Mutating a minibinder against a MerR family regulator

The target is a MerR family transcriptional regulator from Evansella, or possibly one domain of it.

Target sequence: MGGLTIGRIAQLSQVSIETVRYYEKRGLISEATRSESGYRLFTHKTIEDIRFIKSAQALGLTLEEIRQVLMIFYSSEEVETSTMFALAEEKLKQIESKIAQLQHQKHLLKKVLLKSHTPHPILKDQCPVIQSIMKGDHDNSHED

Starting binder sequence: SEEMKELKEMFEEYFEAVKNGENSEKKRKELYKKFEEIDEDASDEELAILDQLDDLLLDLQIAQEEGSDNIDEIIEKIEKVLKKIQ

Predicted complex (target, then binder):
Amino acid sequence: MGGLTIGRIAQLSQVSIETVRYYEKRGLISEATRSESGYRLFTHKTIEDIRFIKSAQALGLTLEEIRQVLMIFYSSEEVETSTMFALAEEKLKQIESKIAQLQHQKHLLKKVLLKSHTPHPILKDQCPVIQSIMKGDHDNSHED
Amino acid sequence: SEEMKELKEMFEEYFEAVKNGENSEKKRKELYKKFEEIDEDASDEELAILDQLDDLLLDLQIAQEEGSDNIDEIIEKIEKVLKKIQ
């Protein structure tokens, strides 16, 4: 069976060689075999795996989440629909939580930006913008 | 091949950018595009050289991102592999 070079995989999968090596290093695709001359050889299955990884990343899955999905997908010939829907629902909950966090951060910054600037310099530890940066998610919308 | 010799020159430019702390990311992407071009018609010997360069280039990228002291050592290893191109 003829193997595919990393350059050929990159071309066929429409990713860079760097991306192929990164996926191999992270364990998302099977480790390549070696030619007699010592260079890496991959299979056509690698192309399908990379296409799946790209699609999952587009949905916002992390590489670790993608690894877990791949383990489930390849653990048996059949997959229970309820298991796949549960994974999607959990990811949706995570995304909704992140949206809420970002909306909260946006709200806090909008409140800071609506404050009048003083006509003179203020101490750094009393600046609402600096306080927000130093404390992260903590309340930093102190009124002047 | 002539494309392998061009690759060697591209590495010299990349090394200069890396050592100077300058914008090296564009040059690294150009190196990988050249790898892809060479790979299409490369001999087994050329493919083995490219694979060694790929491993070392990844090591160099990691060393840059971590601020490691071994950047010059990695560049020296790459230069040894590049000498096989002649």

Nothing here is measured in a lab: the structures and the effect of each mutation are computer predictions.

In trial 1, R28Y, E36P and D51M are predicted to make the design a much looser binder than the starting template. On binder helix 2, R28 forms a salt bridge with target E18, and E36 rests against target I17. On helix 3, D51 pairs with target R34 and R40. The variant cannot be placed reliably, so the cause is uncertain, but it removes charge pairs and puts proline in a helix.

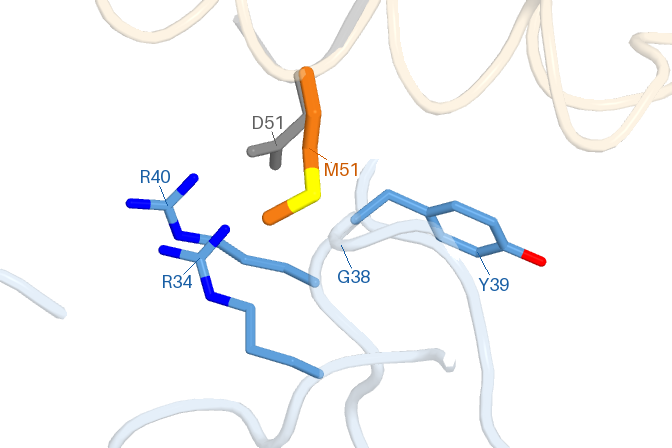
D51M, laid onto the template's pose near target R34, Y39 and R40, with the old side chain gray, the new one orange and target residues blue. Here and below, any dashes link polar atoms that lie close in one sampled model; the text counts only contacts that most of the models share.

In trial 2, the D39E, D44E and I62L variant loses much of the template's predicted binding strength. Binder D39, on helix 2, hydrogen bonds to target T5. On helix 3, D44 hydrogen bonds to target Y39 and I62 grazes target K25. The swaps are conservative, and with no dependable pose, the contacts cannot explain the loss.

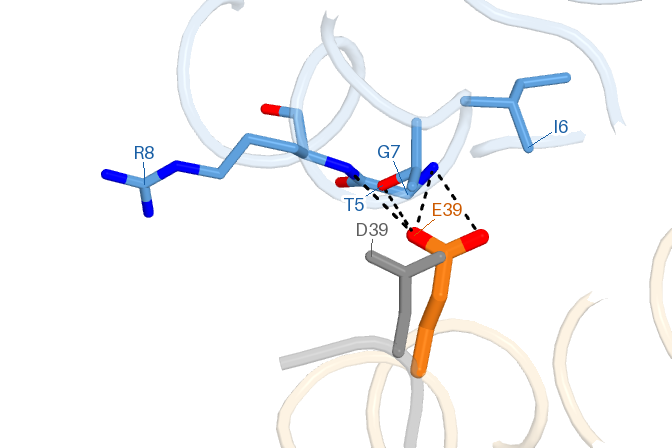
D39E beside target T5, G7 and R8.

In trial 3, D54E is predicted to improve binding. This helix 3 residue keeps its salt bridge with target R21 and, one carbon longer, now reaches target I17. Binder L58 and I62 also settle against target K25, so the gain may come from a better fit along the helix. The variant becomes the template.

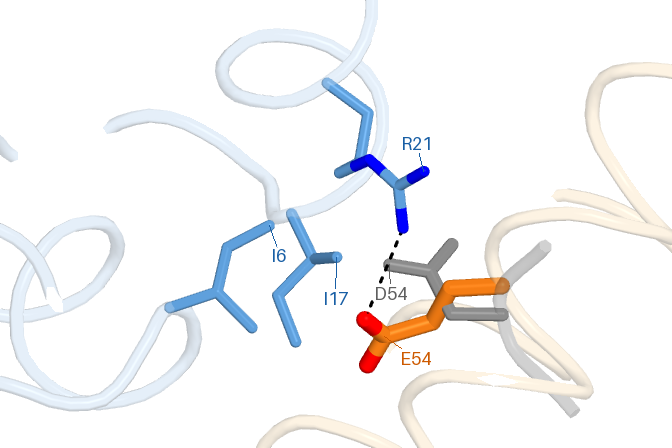
D54E with target I17 and R21.

In trial 4, D44E and L58M are expected to make a tighter binder. E44 keeps the hydrogen bond to target Y39 and adds one to target S37. Further along helix 3, where leucine lay against target K25, flexible methionine fits among target E18, R21, Y22 and K25. Even charged side chains offer carbon stems to pack against. Either mutation could account for the gain, and both enter the template.

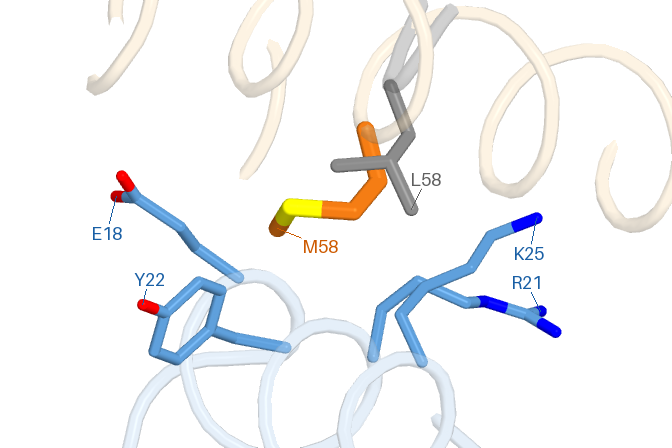
L58M among target E18, R21, Y22 and K25.

In trial 5, the A48V variant roughly keeps the template's predicted strength. Alanine and valine both touch target loop residue S37 from helix 3, and the extra bulk finds no new partner. The template keeps A48.

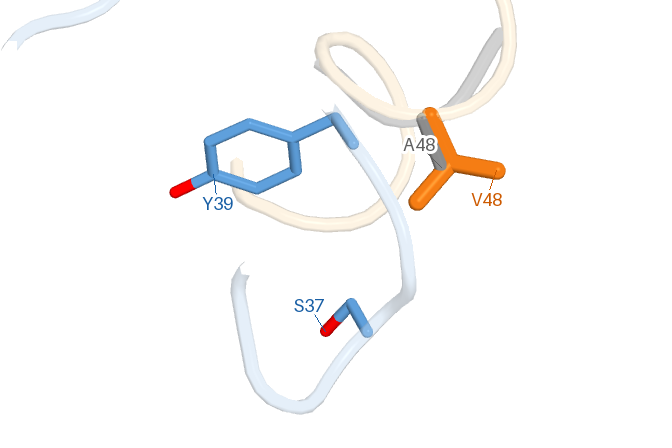
A48V near target S37 and Y39.

In trial 6, E44Y and Q61R are predicted to impair binding. Y44 still leans on target Y39 but loses the hydrogen bonds to it and to target S37. On helix 3, R61 trades glutamine's hydrogen bond with target E18 for a salt bridge and meets target Y22, which binder I62 leaves. The new charge pair apparently does not cover the losses.

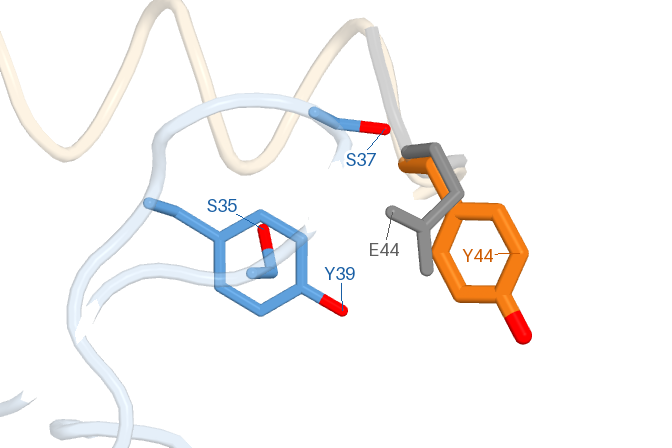
E44Y beside target S35, S37 and Y39.

In trial 7, E44N and D55A are expected to make a looser binder. The shorter N44 bonds to target Y39 but no longer to S37, and A55, on helix 3, gives up salt bridges with target K25 and R40. Binder R28, M58 and I62 lose contacts too. Both mutations remove polar interactions, so either may be responsible.

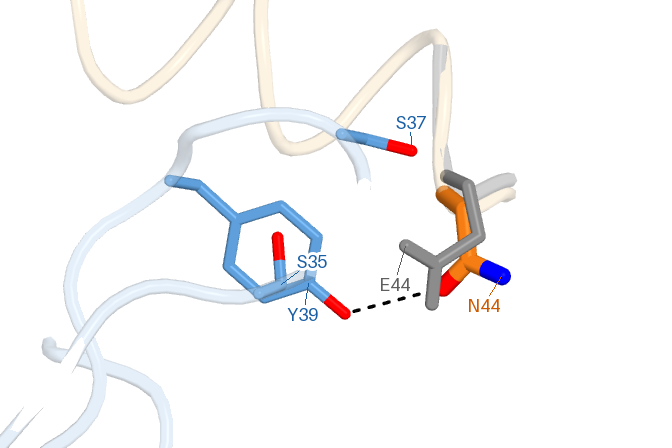
E44N with target S35, S37 and Y39.

In trial 8, the modelled interaction of the D39N, E54F and I62Y variant is far weaker than the template's. N39 loses the hydrogen bond to target T5. F54 spreads over target I17, E18 and R21 but cannot form a salt bridge. Y62 only brushes target K25, where isoleucine met both it and target Y22. Helix 2 also loses its salt bridges to target E18, so no single cause stands out.

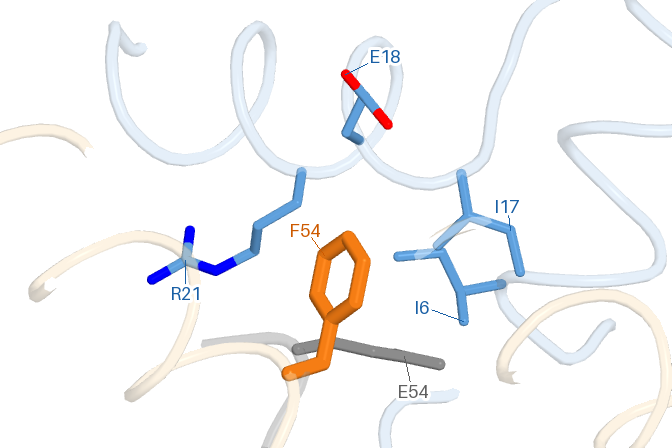
E54F among target I17, E18 and R21.

In trial 9, R28Y, D59F and I62A are predicted to impair binding severely. In the template, R28 pairs with target E18, D59 on helix 3 pairs with target K25, and I62 lies against target Y22 and K25. The variant has no trustworthy pose, but removing two charges and a hydrophobic contact together is plausibly too much.

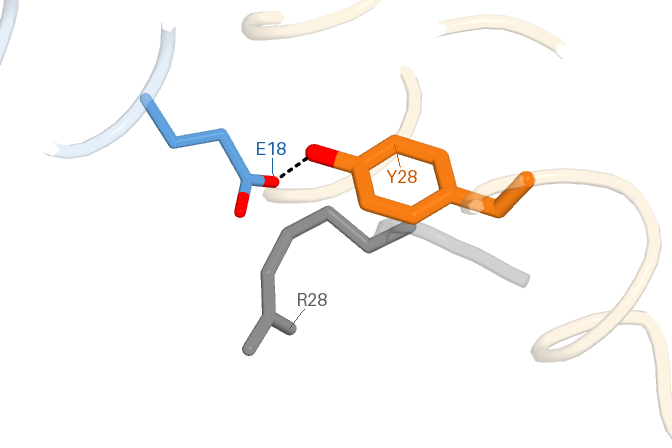
R28Y near target E18.

In trial 10, E36D, E44R and L47I are expected to make a far looser binder. Binder E36 hydrogen bonds to the backbone of target I17, E44 holds the target's S37 and Y39, and L47, on helix 3, sits against target T5 and Y39. Shorter reach, reversed charge or altered branching could each disturb this patch, but the variant's placement is too uncertain to tell.

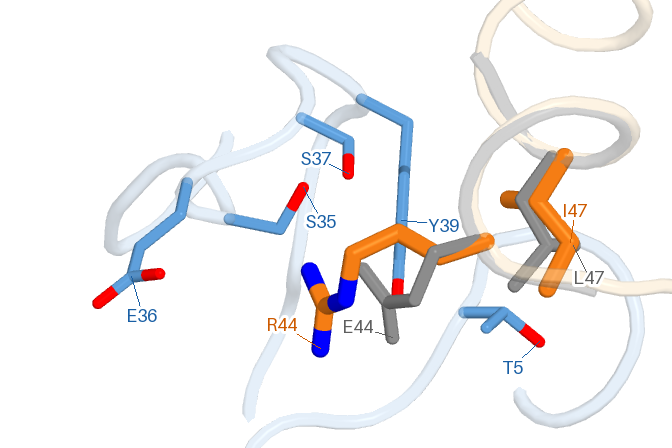
E44R and L47I, laid onto the template's pose near target T5, S37 and Y39.

In trial 11, the M58Y variant loses predicted strength against the template. Tyrosine keeps contact with target R21 and K25 but drops E18 and Y22. Salt bridges around it rearrange, and binder E36 loses its backbone hydrogen bond to target I17. A rigid ring seems to suit this spot less well than a chain that can bend.

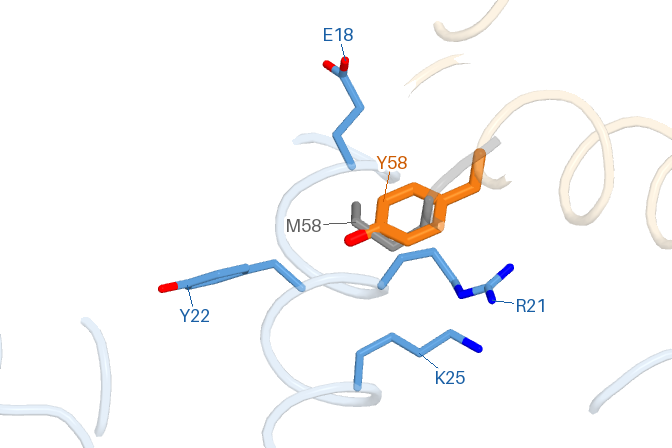
M58Y among target E18, R21, Y22 and K25.

In trial 12, R28K, E54Q and D55N make little difference to predicted binding. K28 preserves the salt bridge to target E18. Q54 and N55 replace salt bridges with hydrogen bonds to target R21 and K25, respectively, which suggests that neutral polar groups can serve here. The template is unchanged.

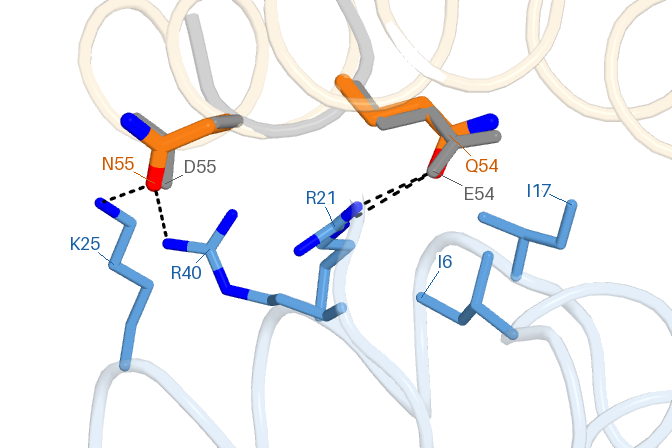
E54Q and D55N with target I17, R21, K25 and R40.

In trial 13, R28S, A48V and E54S are predicted to make a tighter binder. S28 gives up the salt bridge to target E18, and V48 still touches target S37. The small S54 hydrogen bonds to target R21, which also gains a bond to the backbone of binder D51. Since A48V alone changed little, serine making room for that arginine is a reasonable guess, though no variant isolates it. All three mutations join the template.

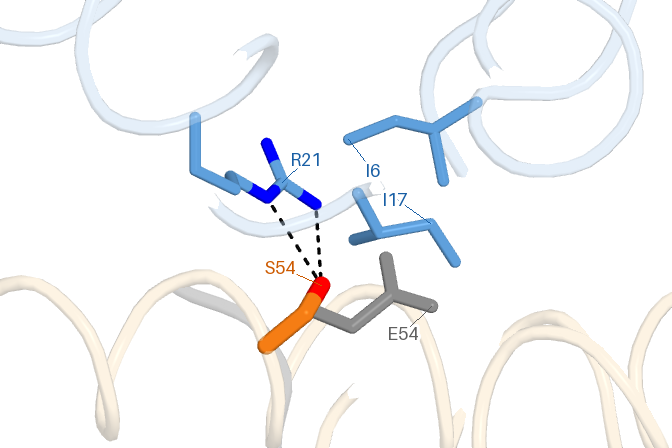
E54S with target I17 and R21.

In trial 14, the interaction of the E36D, V48R and D59S variant is predicted to weaken. D36 still touches target I17 but loses the bond to its backbone. R48 rests on target S37 just as valine did, and S59 reduces the salt bridge with target K25 to a hydrogen bond. The contacts do not show which change matters most.

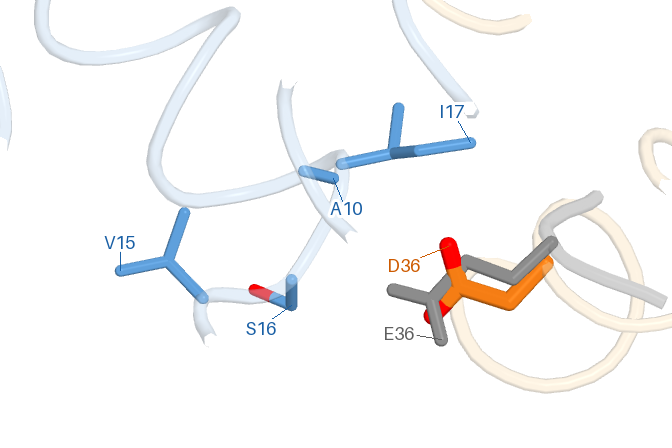
E36D near target V15, S16 and I17.

In trial 15, E2Y and D39E leave computed binding about the same. Binder position 2, on helix 1, has no lasting contact with the target either way. E39 keeps the hydrogen bond to target T5 and adds one to the backbone of target G7, while binder L47 slips off T5. These may cancel out, and neither mutation is kept.

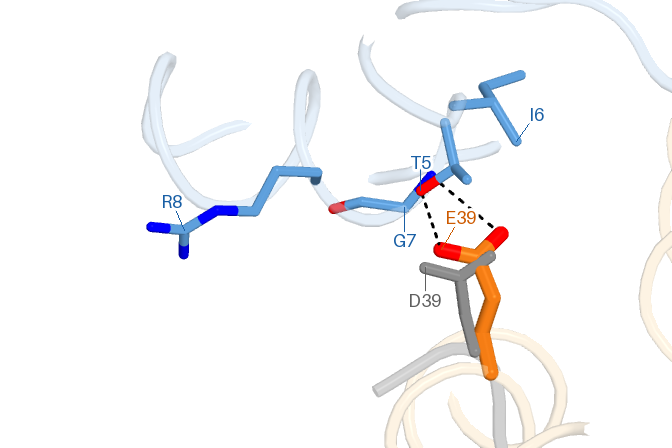
D39E beside target T5, I6 and G7.

In trial 16, D59Y is expected to make a looser binder. Aspartate forms a salt bridge with target K25, whereas tyrosine hardly meets it. With no other contact changing, this is good evidence that the charge pair contributes.

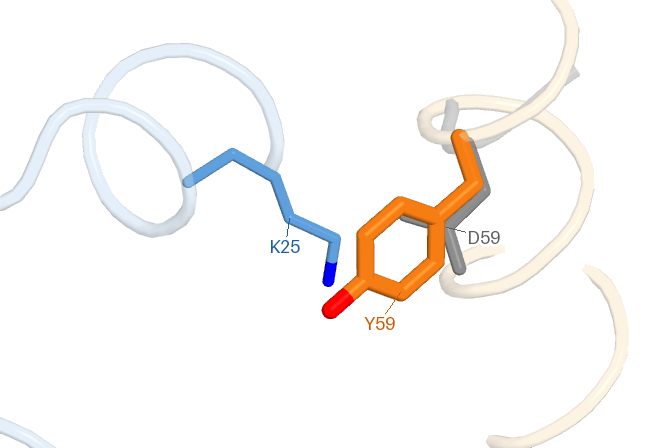
D59Y next to target K25.

In trial 17, the Y32R and D51E variant loses a great deal of predicted strength. Binder Y32, on helix 2, covers target I17 and E18. D51 pairs with target R21, R34 and R40 and bonds to the R40 backbone. No reliable pose emerges. A longer acid may not fit that network, or the missing ring may be to blame.

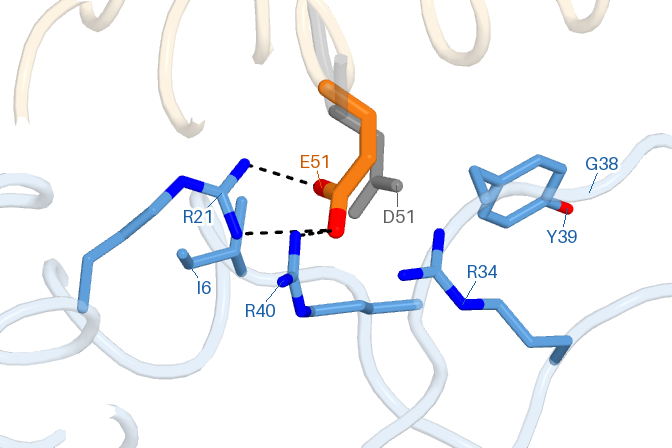
D51E among target R21, R34, Y39 and R40.

In trial 18, E36A has little effect on modelled binding. Alanine loses the hydrogen bond to the backbone of target I17 but still packs against the residue, so that bond looks dispensable. The template retains E36.

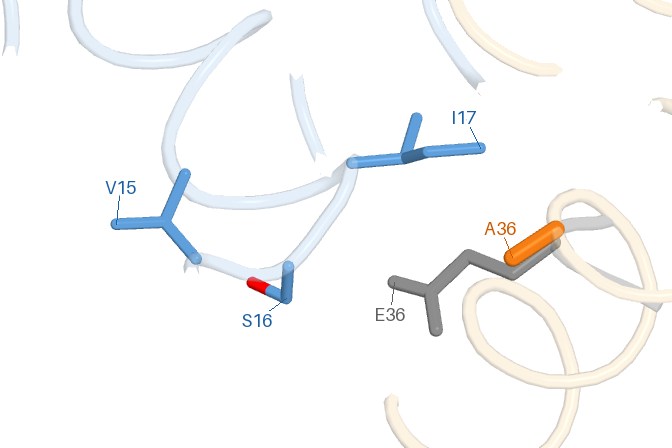
E36A near target V15, S16 and I17.

In trial 19, E36S, E44N and I62N are predicted to make a much looser binder. S36 only skims target I17, N44 loses the hydrogen bond to target S37, and N62 nearly lets go of target K25. Unlike alanine, serine at 36 sacrifices the packing too, and the three losses may add up.

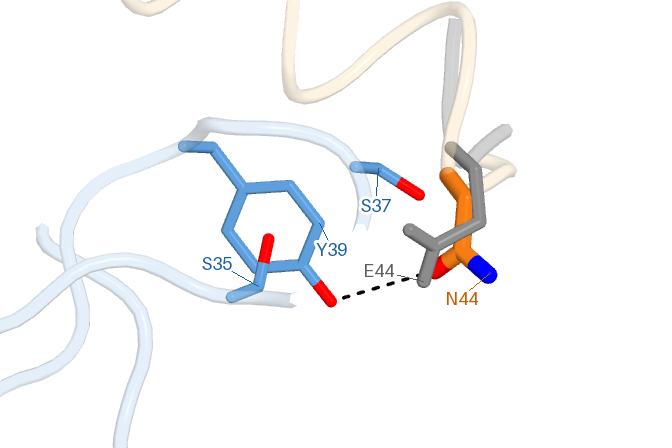
E44N beside target S35, S37 and Y39.

The best design is the template from trial 13, which is predicted to bind far better than the start. It differs by R28S, D44E, A48V, D54S and L58M.

Final binder sequence: SEEMKELKEMFEEYFEAVKNGENSEKKSKELYKKFEEIDEDASEEELVILDQLSDLLMDLQIAQEEGSDNIDEIIEKIEKVLKKIQ

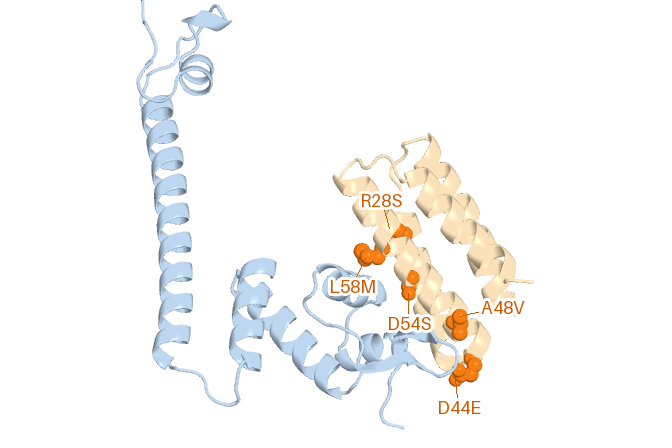
The final complex, with the target pale blue, the binder pale orange and side chains that differ from the start as orange spheres.

Against this target, the predictions favor an acidic helix 3 facing the target's arginines and lysine. Binder D51 sits at the center, among target R21, R34 and R40, while D55 and D59 pair with target K25. Position 55 appears to tolerate a neutral amide, and position 54 does well with a polar partner for target R21, even one as small as serine. The favored designs also have glutamate at 44, reaching target S37 and Y39, and flexible methionine at 58. Binder Y32, L47 and I62 supply further packing, and an acid at 39 bonds to target T5. Position 48 accepts alanine or valine, and 36 accepts glutamate or alanine.

The predictions argue most directly against tyrosine at 58 or 59. Every variant that replaces binder Y32, L47, D51 or I62, or swaps out E44, also fares worse, though always alongside other mutations, so those residues are best changed with caution.